A binder for this site on arylformamidase from Betaproteobacteria faces a problem of mixed chemistry. The target's helices and loops place nonpolar side chains among acidic and basic ones, and covering the former risks stripping water from the latter. The candidate here is a 63-residue minibinder.

Target sequence: MARLDPDWLGRQYDNRARIPEHPEIFDRWAQASALSRESLSRRLDVAYGNGPSETLDVFPAPHADAPVLVYIHGGWWRSFDKRDHSFIAPSFVHAGAMVVVPNYALCPAVHIEDIAMQMTRALAWTWRHAALYGGDPSRIVVAGHSAGGHLAAMLLCCDWRRVAPDLPPDLLRHALSISGVFELEPLRRTPFLQADLRLTAESARALSPALFPPPASRTLYATVGAEESEEFLRQNSLIQKRWGKRVVPVCEALPGLHHLNVLHDLVDSQARLHGLARELLGLPAARR

Starting binder sequence: IIKDSRSPEQKKHAREALELLEIMPHSSDVEAYIDIVYDLIKDLSDEDQIEIKTAFIKILFGI

Predicted complex (target, then binder):
């Protein structure tokens, strides 16, 4: 009863209302991102498709044959931009990775289906071009936050053989979701989201990785801030329940973190979340 | 499915998009069709666009 109530769902999924300090956090992300772009070797606004939002930023690896981190930002598929998320890159470049930060078109100008398709193009671009930037195309990992965590799980289920004839079927084997959602029916019932997302009952099901067959020979690490809403905690547990512990061997609520400051632990080389990302990338643990 | 409320041009574009969707399950190059289908459906109703895009998702994500 309460789980289907629109007002309760609104309180569960409205992270900006739950985190009054969010404007200062977003400003810090933008400022740190500008500094990151200044401090790193970079190629900005590289086209991966034909639309104006189909661009990505590349931060080359320091050495050849590096693992490749593709980082997908959140914002309920309706907000944010890659340029406010460059702050993810320095700690992983310094660890030896190539980092790719794609942009995507936003609801309500497009649908979530468009965004999922754009992410397949961004991954195909990354596989095709990784070697030019020090990356090993056989070592691609996707990490995503919030709506980006949803997209990371979707991509793990992609049939790359159908996308294009040059792509390997195992293009993406490992993914990290941070505060993701995997069942979209509750979002369809959430008025402030549905106004822009325009989900149908059928599209909500087709965009719910928790309802898919578990992807064979794939790994998802699922994480969430322990201080997040009941619905975000439930969503994170749900993907392990549905996909099983073989596919989702890590499913953790991270102590003391909320929906936004989880990303501060992603970039902190001493934090658990950063360490989980390094495991998936096949990078050694950070020295203390 | 083509609805009576569509213009003749919209009905033609919806039919062409559906025809492309019928061949995509047999294709190893769905990427090549994405822009073509999106151009065909861009002037259709929101409901029609979602229906066609949902079919893409089912093909690529194995549902």

All structures and binding effects described here come from computation, and none has been measured at the bench. Each variant is made from the best design so far, called the baseline, and compared with it.

How does p.Phe61Ala/p.Gly62Phe compare with the starting design? Binder Phe61, in helix 3, rests against target Thr120, Met154, Cys157 and Cys158, while Gly62, in the following loop, has no lasting contact.

Result: The variant is inferior by the score, so the start remains the baseline. Ala61 touches only target Phe212, and Phe62 lies against target Asp159. A ring next door probably cannot replace the packing lost at position 61, although the swaps are not tested separately.

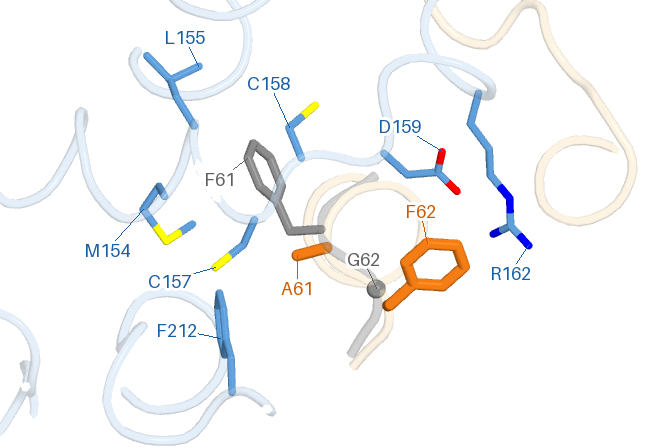
The p.Phe61Ala/p.Gly62Phe swaps, with old side chains in gray, new ones in orange and target residues, including Met154, Cys158, Asp159 and Phe212, in blue. Throughout, dashed lines are the polar contacts of just the one model drawn; the text counts only contacts that most of the models share.

What follows from p.Ser28Asn/p.Phe56Ile? Binder Ser28, in a loop, skims the target stretch from Arg161 to Pro165, and Phe56, in helix 3, contacts target Met117.

Result: Predicted affinity rises, and both swaps enter the baseline. Asn28 settles against target Pro165, and Ile56 keeps the Met117 contact. Binder Lys53, Lys58 and Ile59 gain contacts with target Met117, Ala206 and Arg162, respectively. Helix 3 may seat more closely, but neither swap can be credited alone.

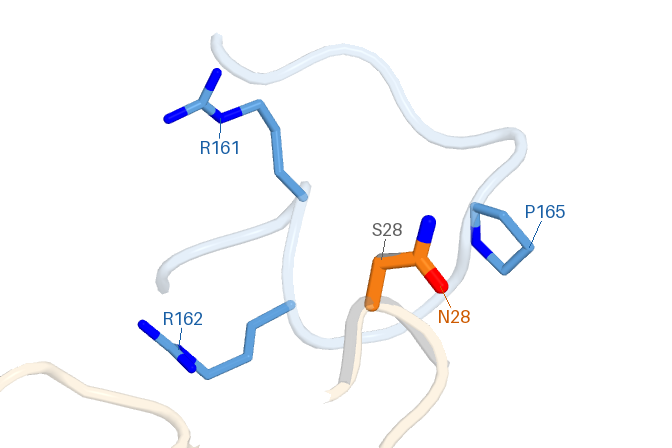
The p.Ser28Asn swap beside target Arg161, Arg162 and Pro165.

What does p.Asp29Asn do? In the same binder loop, Asp29 touches target Pro165 and shares a backbone-to-backbone hydrogen bond with target Arg162.

Result: The score is essentially unchanged, and the baseline keeps Asp29. Asn29 preserves both interactions, with some packing shifts elsewhere. Since the hydrogen bond uses the main chain, the side chain's charge probably matters little.

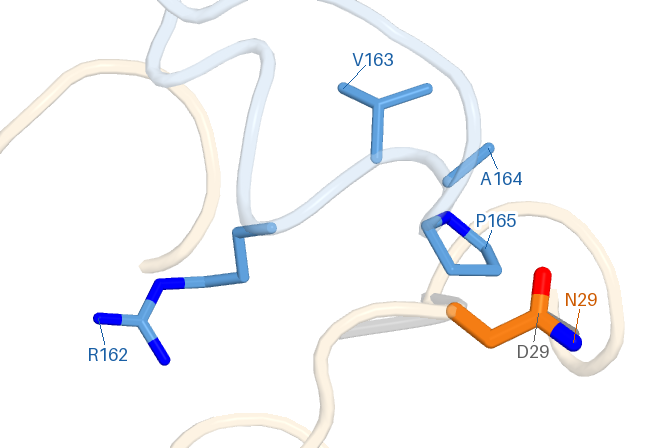
The p.Asp29Asn swap with target Arg162, Val163, Ala164 and Pro165.

How does p.Tyr38Leu fare? Binder Tyr38, in helix 2, hydrogen-bonds to target Asp114 and lies against both that residue and target Met117.

Result: The swap is predicted to stabilize the complex and is carried forward. Leu38 only grazes Asp114 and Met117, and binder Leu60 loses its contact with target Val163, so the contacts do not explain the gain. Leucine's greater preference for helices is one possible contributor.

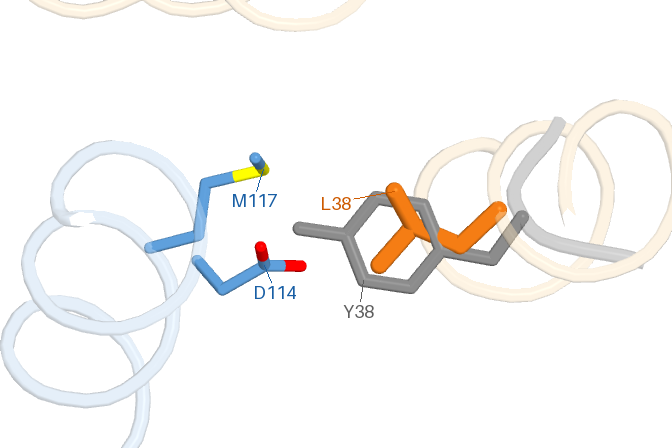
The p.Tyr38Leu swap opposite target Asp114 and Met117.

What is the effect of p.Asp46Ser? Binder Asp46, in helix 3, hydrogen-bonds to target His111 and lies against target Arg198, forming a salt bridge with it.

Result: Predicted affinity holds about level, and Asp46 stays. Ser46 hydrogen-bonds to both target residues, while binder Gln49 and Leu60 pick up contacts with target His111 and Val163, respectively. A neutral hydrogen-bonding group can apparently stand in for the charge pair here.

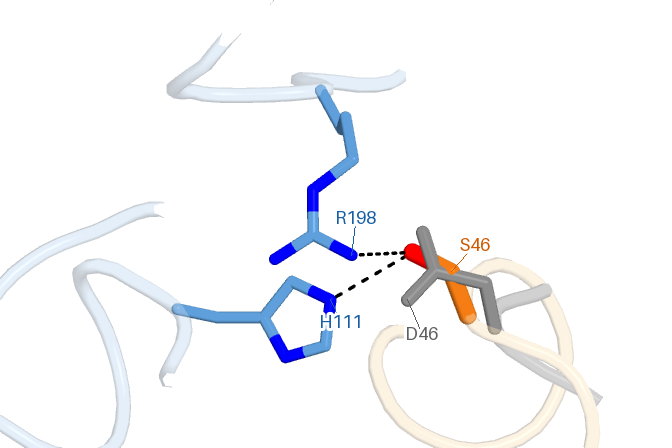
The p.Asp46Ser swap with target His111 and Arg198.

Where does p.Leu60Met rank? Binder Leu60, late in helix 3, makes a main-chain hydrogen bond with the backbone of target Asp159.

Result: It roughly ties with the baseline by the score and is not kept. Met60 retains the bond and reaches target Thr120, but binder Ile57 loses target Leu207 and binder Phe61 loses target Cys157. The longer side chain may simply trade one bit of packing for another.

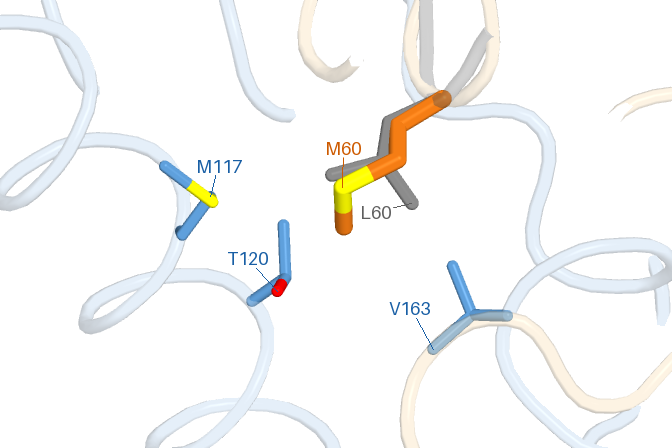
The p.Leu60Met swap near target Met117, Thr120 and Val163.

What happens with p.Ile63Phe? Ile63, the binder's last residue, sits against target Ala206 and Phe212.

Result: The predicted stability of the complex is much the same, so Ile63 remains. Phe63 has the same partners, while binder Phe61 loses touch with target Cys157. Either nonpolar side chain seems sufficient to cover this patch.

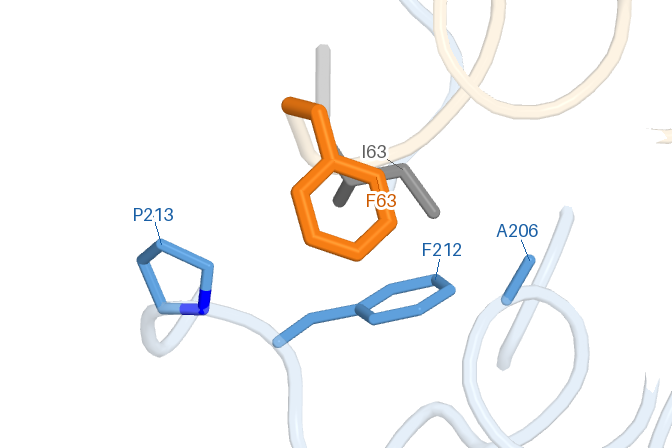
The p.Ile63Phe swap beside target Ala206, Phe212 and Pro213.

How does the complex respond to p.Ile34Lys? Binder Ile34, in helix 2, leans on target Met117.

Result: Predicted affinity falls, and the swap is dropped. Lys34 still touches Met117 but brings a positive charge close to target Arg121. Binder Glu31 switches its salt bridge from target Arg128 to Arg121, and binder Asp29 and Asp35 lose their hydrogen bonds to target Arg162 and Asn50, respectively. Charge repulsion probably unsettles this polar network more than some added packing elsewhere can offset.

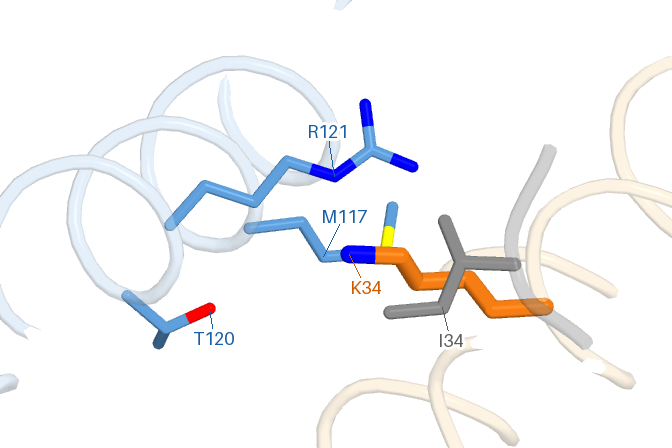
The p.Ile34Lys swap with target Met117, Thr120 and Arg121.

What does p.Leu38Val do in helix 2? Binder Leu38 makes only glancing contact with target Asp114 and Met117.

Result: Neither design is clearly superior by the score, and Leu38 stays. Val38 brushes the same residues. Binder Lys53 loses its Met117 contact, and binder Asp35 comes near the like-charged target Glu54. Valine favors helices less than leucine does, so helix preference alone is unlikely to explain leucine's advantage over tyrosine. A smaller side chain may simply be easier to accommodate.

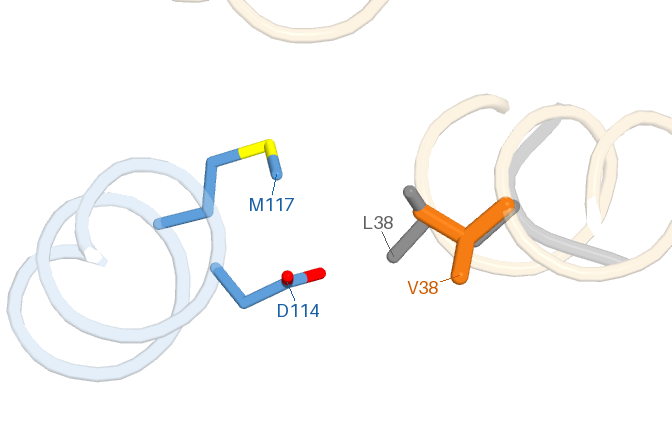
The p.Leu38Val swap opposite target Asp114 and Met117.

How does p.Phe61Ile compare? In the current baseline, this helix 3 ring nestles among target Ala116, Met154, Cys157 and Cys158.

Result: Predicted affinity hardly moves, and Phe61 is retained. Ile61 contacts target Met154, Cys157 and Phe212. Target Arg162 gains a backbone hydrogen bond with binder Ile59 and loses that with binder Pro25, while binder Ile63 leaves target Ala206. Taken with the earlier alanine-containing variant, this suggests that position 61 needs nonpolar bulk but not necessarily a ring.

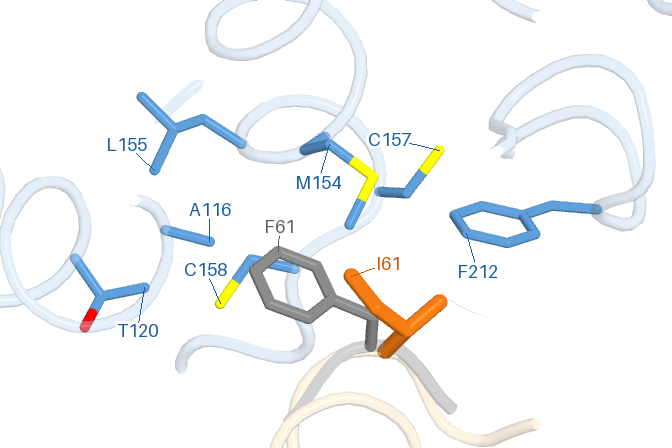
The p.Phe61Ile swap among target residues including Ala116, Met154, Cys157, Cys158 and Phe212.

What comes of p.Leu38Lys/p.Ile57Val? Binder Leu38 lies at the fringe of target Asp114 and Met117, and Ile57, in helix 3, contacts target Glu113 and Leu207.

Result: The variant is about equal by the score, leaving the baseline as it is. Lys38 forms a salt bridge with Asp114, while Val57 keeps Glu113 but no longer reaches Leu207. A gain and a loss may cancel, or both may be minor, since a surface salt bridge often does little more than repay the cost of displacing water.

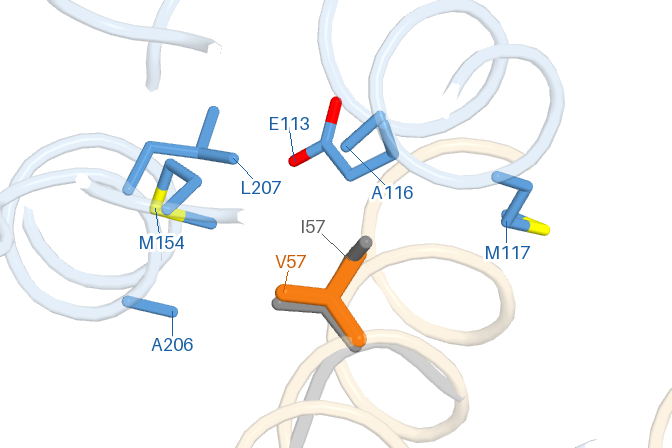
The p.Ile57Val swap with nearby target residues, including Glu113, Met117 and Leu207.

What is the effect of p.Met24Tyr/p.Asp29His? Binder Met24, in helix 1, lightly brushes target Arg162, while the loop residue Asp29 bonds to the Arg162 backbone and touches target Pro165.

Result: The pair is predicted to destabilize the complex severely and is discarded. Neither new residue holds a lasting target contact. Binder Val30 loses its backbone bonds to target Arg162 and Val163, and binder Glu31 loses its own to Val163. New contacts, such as binder His26 with target Arg161, suggest that the loop has shifted out of its backbone pairing. Asparagine is tolerated at position 29, so loss of charge alone is an unlikely cause, but either ring could be responsible.

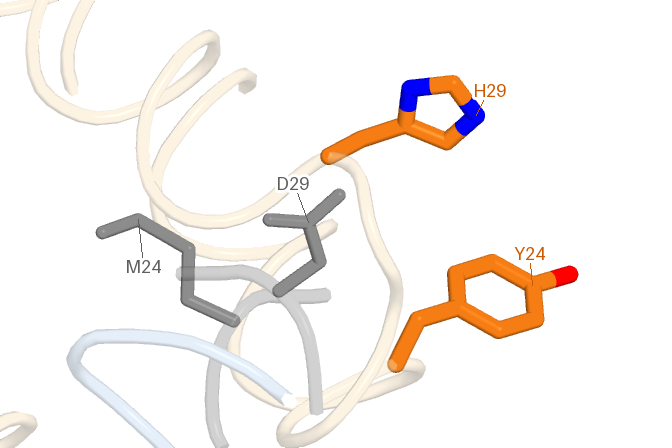
The p.Met24Tyr/p.Asp29His swaps, with the old binder laid onto the new pose and no target residue close enough to draw.

How does p.Arg6Tyr fare? Arg6 lies in a loop near the binder's N terminus and has no persistent contact with the target.

Result: This variant is superior by the score and becomes the baseline. Tyr6 has no persistent target contact either, so the interface offers no explanation. An effect on the binder's own fold or overall charge is conceivable.

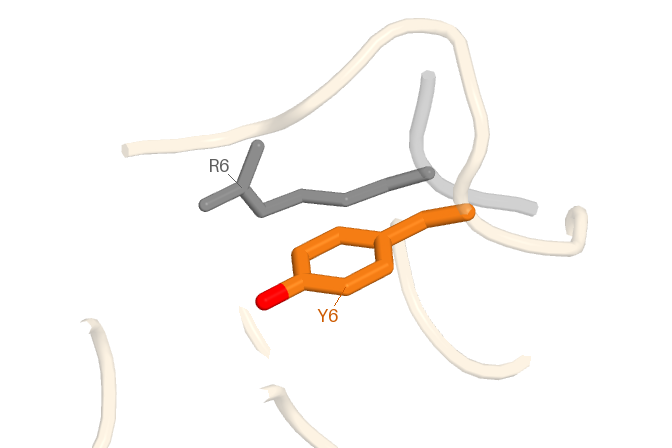
The p.Arg6Tyr swap, with no target residue near enough to be shown.

What happens with p.Gln49Ser? Binder Gln49, in helix 3, just grazes target His111.

Result: There is no appreciable change in predicted affinity, and Gln49 stays. Ser49 has no regular partner, and binder Ile50 loses contact with target Arg198. Position 49 appears to contribute little.

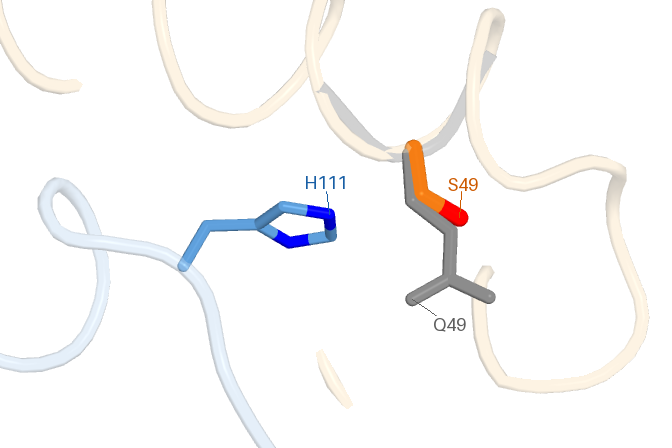
The p.Gln49Ser swap near target His111.

Where does p.Glu31Ala/p.Ile57Tyr rank? Binder Glu31, in helix 2, forms a salt bridge with target Arg128 and meets target Val163 through both packing and a backbone hydrogen bond. Binder Ile57, in helix 3, touches target Glu113.

Result: Predicted affinity falls sharply, and the baseline stands. Ala31 keeps the Val163 interactions but cannot form the salt bridge. Tyr57 contacts target Glu113, Ala116, Met154, Ala206 and Leu207 and hydrogen-bonds to the Ala206 backbone, while binder Asp29 loses its backbone bond to target Arg162. The missing charge pair, crowding by the large ring, or both may outweigh these added contacts.

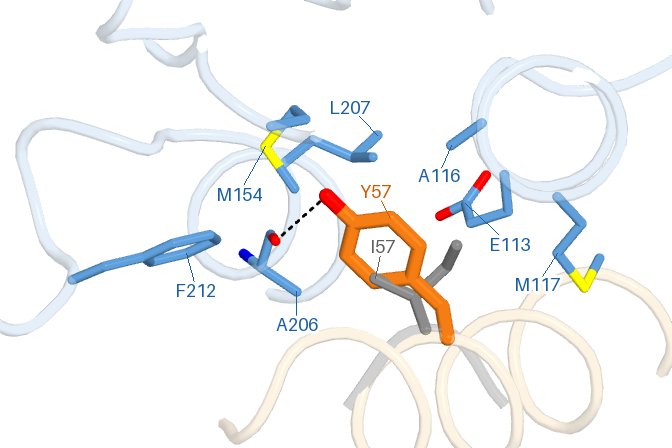
The p.Ile57Tyr swap among target residues including Glu113, Ala116, Met154, Ala206 and Leu207.

The best design overall carries p.Arg6Tyr/p.Ser28Asn/p.Tyr38Leu/p.Phe56Ile. It is far superior to the start by the score, and its interface is predicted with confidence.

Final binder sequence: IIKDSYSPEQKKHAREALELLEIMPHSNDVEAYIDIVLDLIKDLSDEDQIEIKTAIIKILFGI

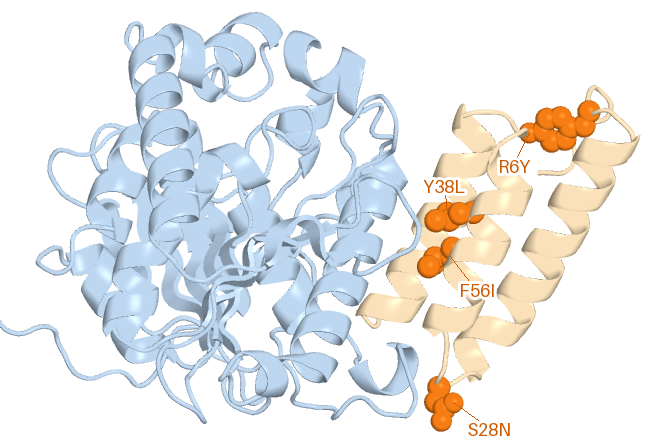
The whole final complex, with the target in pale blue, the binder in pale orange and side chains that differ from the start as orange spheres.

The predictions favor a binder whose residues 29 to 31 pair their backbone with target Arg162 and Val163, with aspartate or asparagine at position 29. They also favor a nonpolar center: binder Ile34 and Ile56 against target Met117, a modest branched side chain at 57, and phenylalanine or isoleucine at 61 against target Met154 and Cys157. Binder Asn28 and Ile56 are supported only as a pair.

Around this center, the modelled interface matches charges, joining binder Glu31, Asp35, Lys53 and Lys58 to target Arg128, Arg121, Asp114 and Glu202, respectively, though none of these binder residues is swapped alone. Binder position 46 accepts aspartate or serine, 60 leucine or methionine, and 63 isoleucine or phenylalanine. Leucine or valine at 38 and tyrosine at 6 are favored for reasons the contacts leave open.

The predictions argue against a positive charge at binder position 34, beside target Arg121. They also disfavor three paired changes: moving the bulk from 61 to 62, placing rings at both 24 and 29, and removing the acid at 31 while putting tyrosine at 57.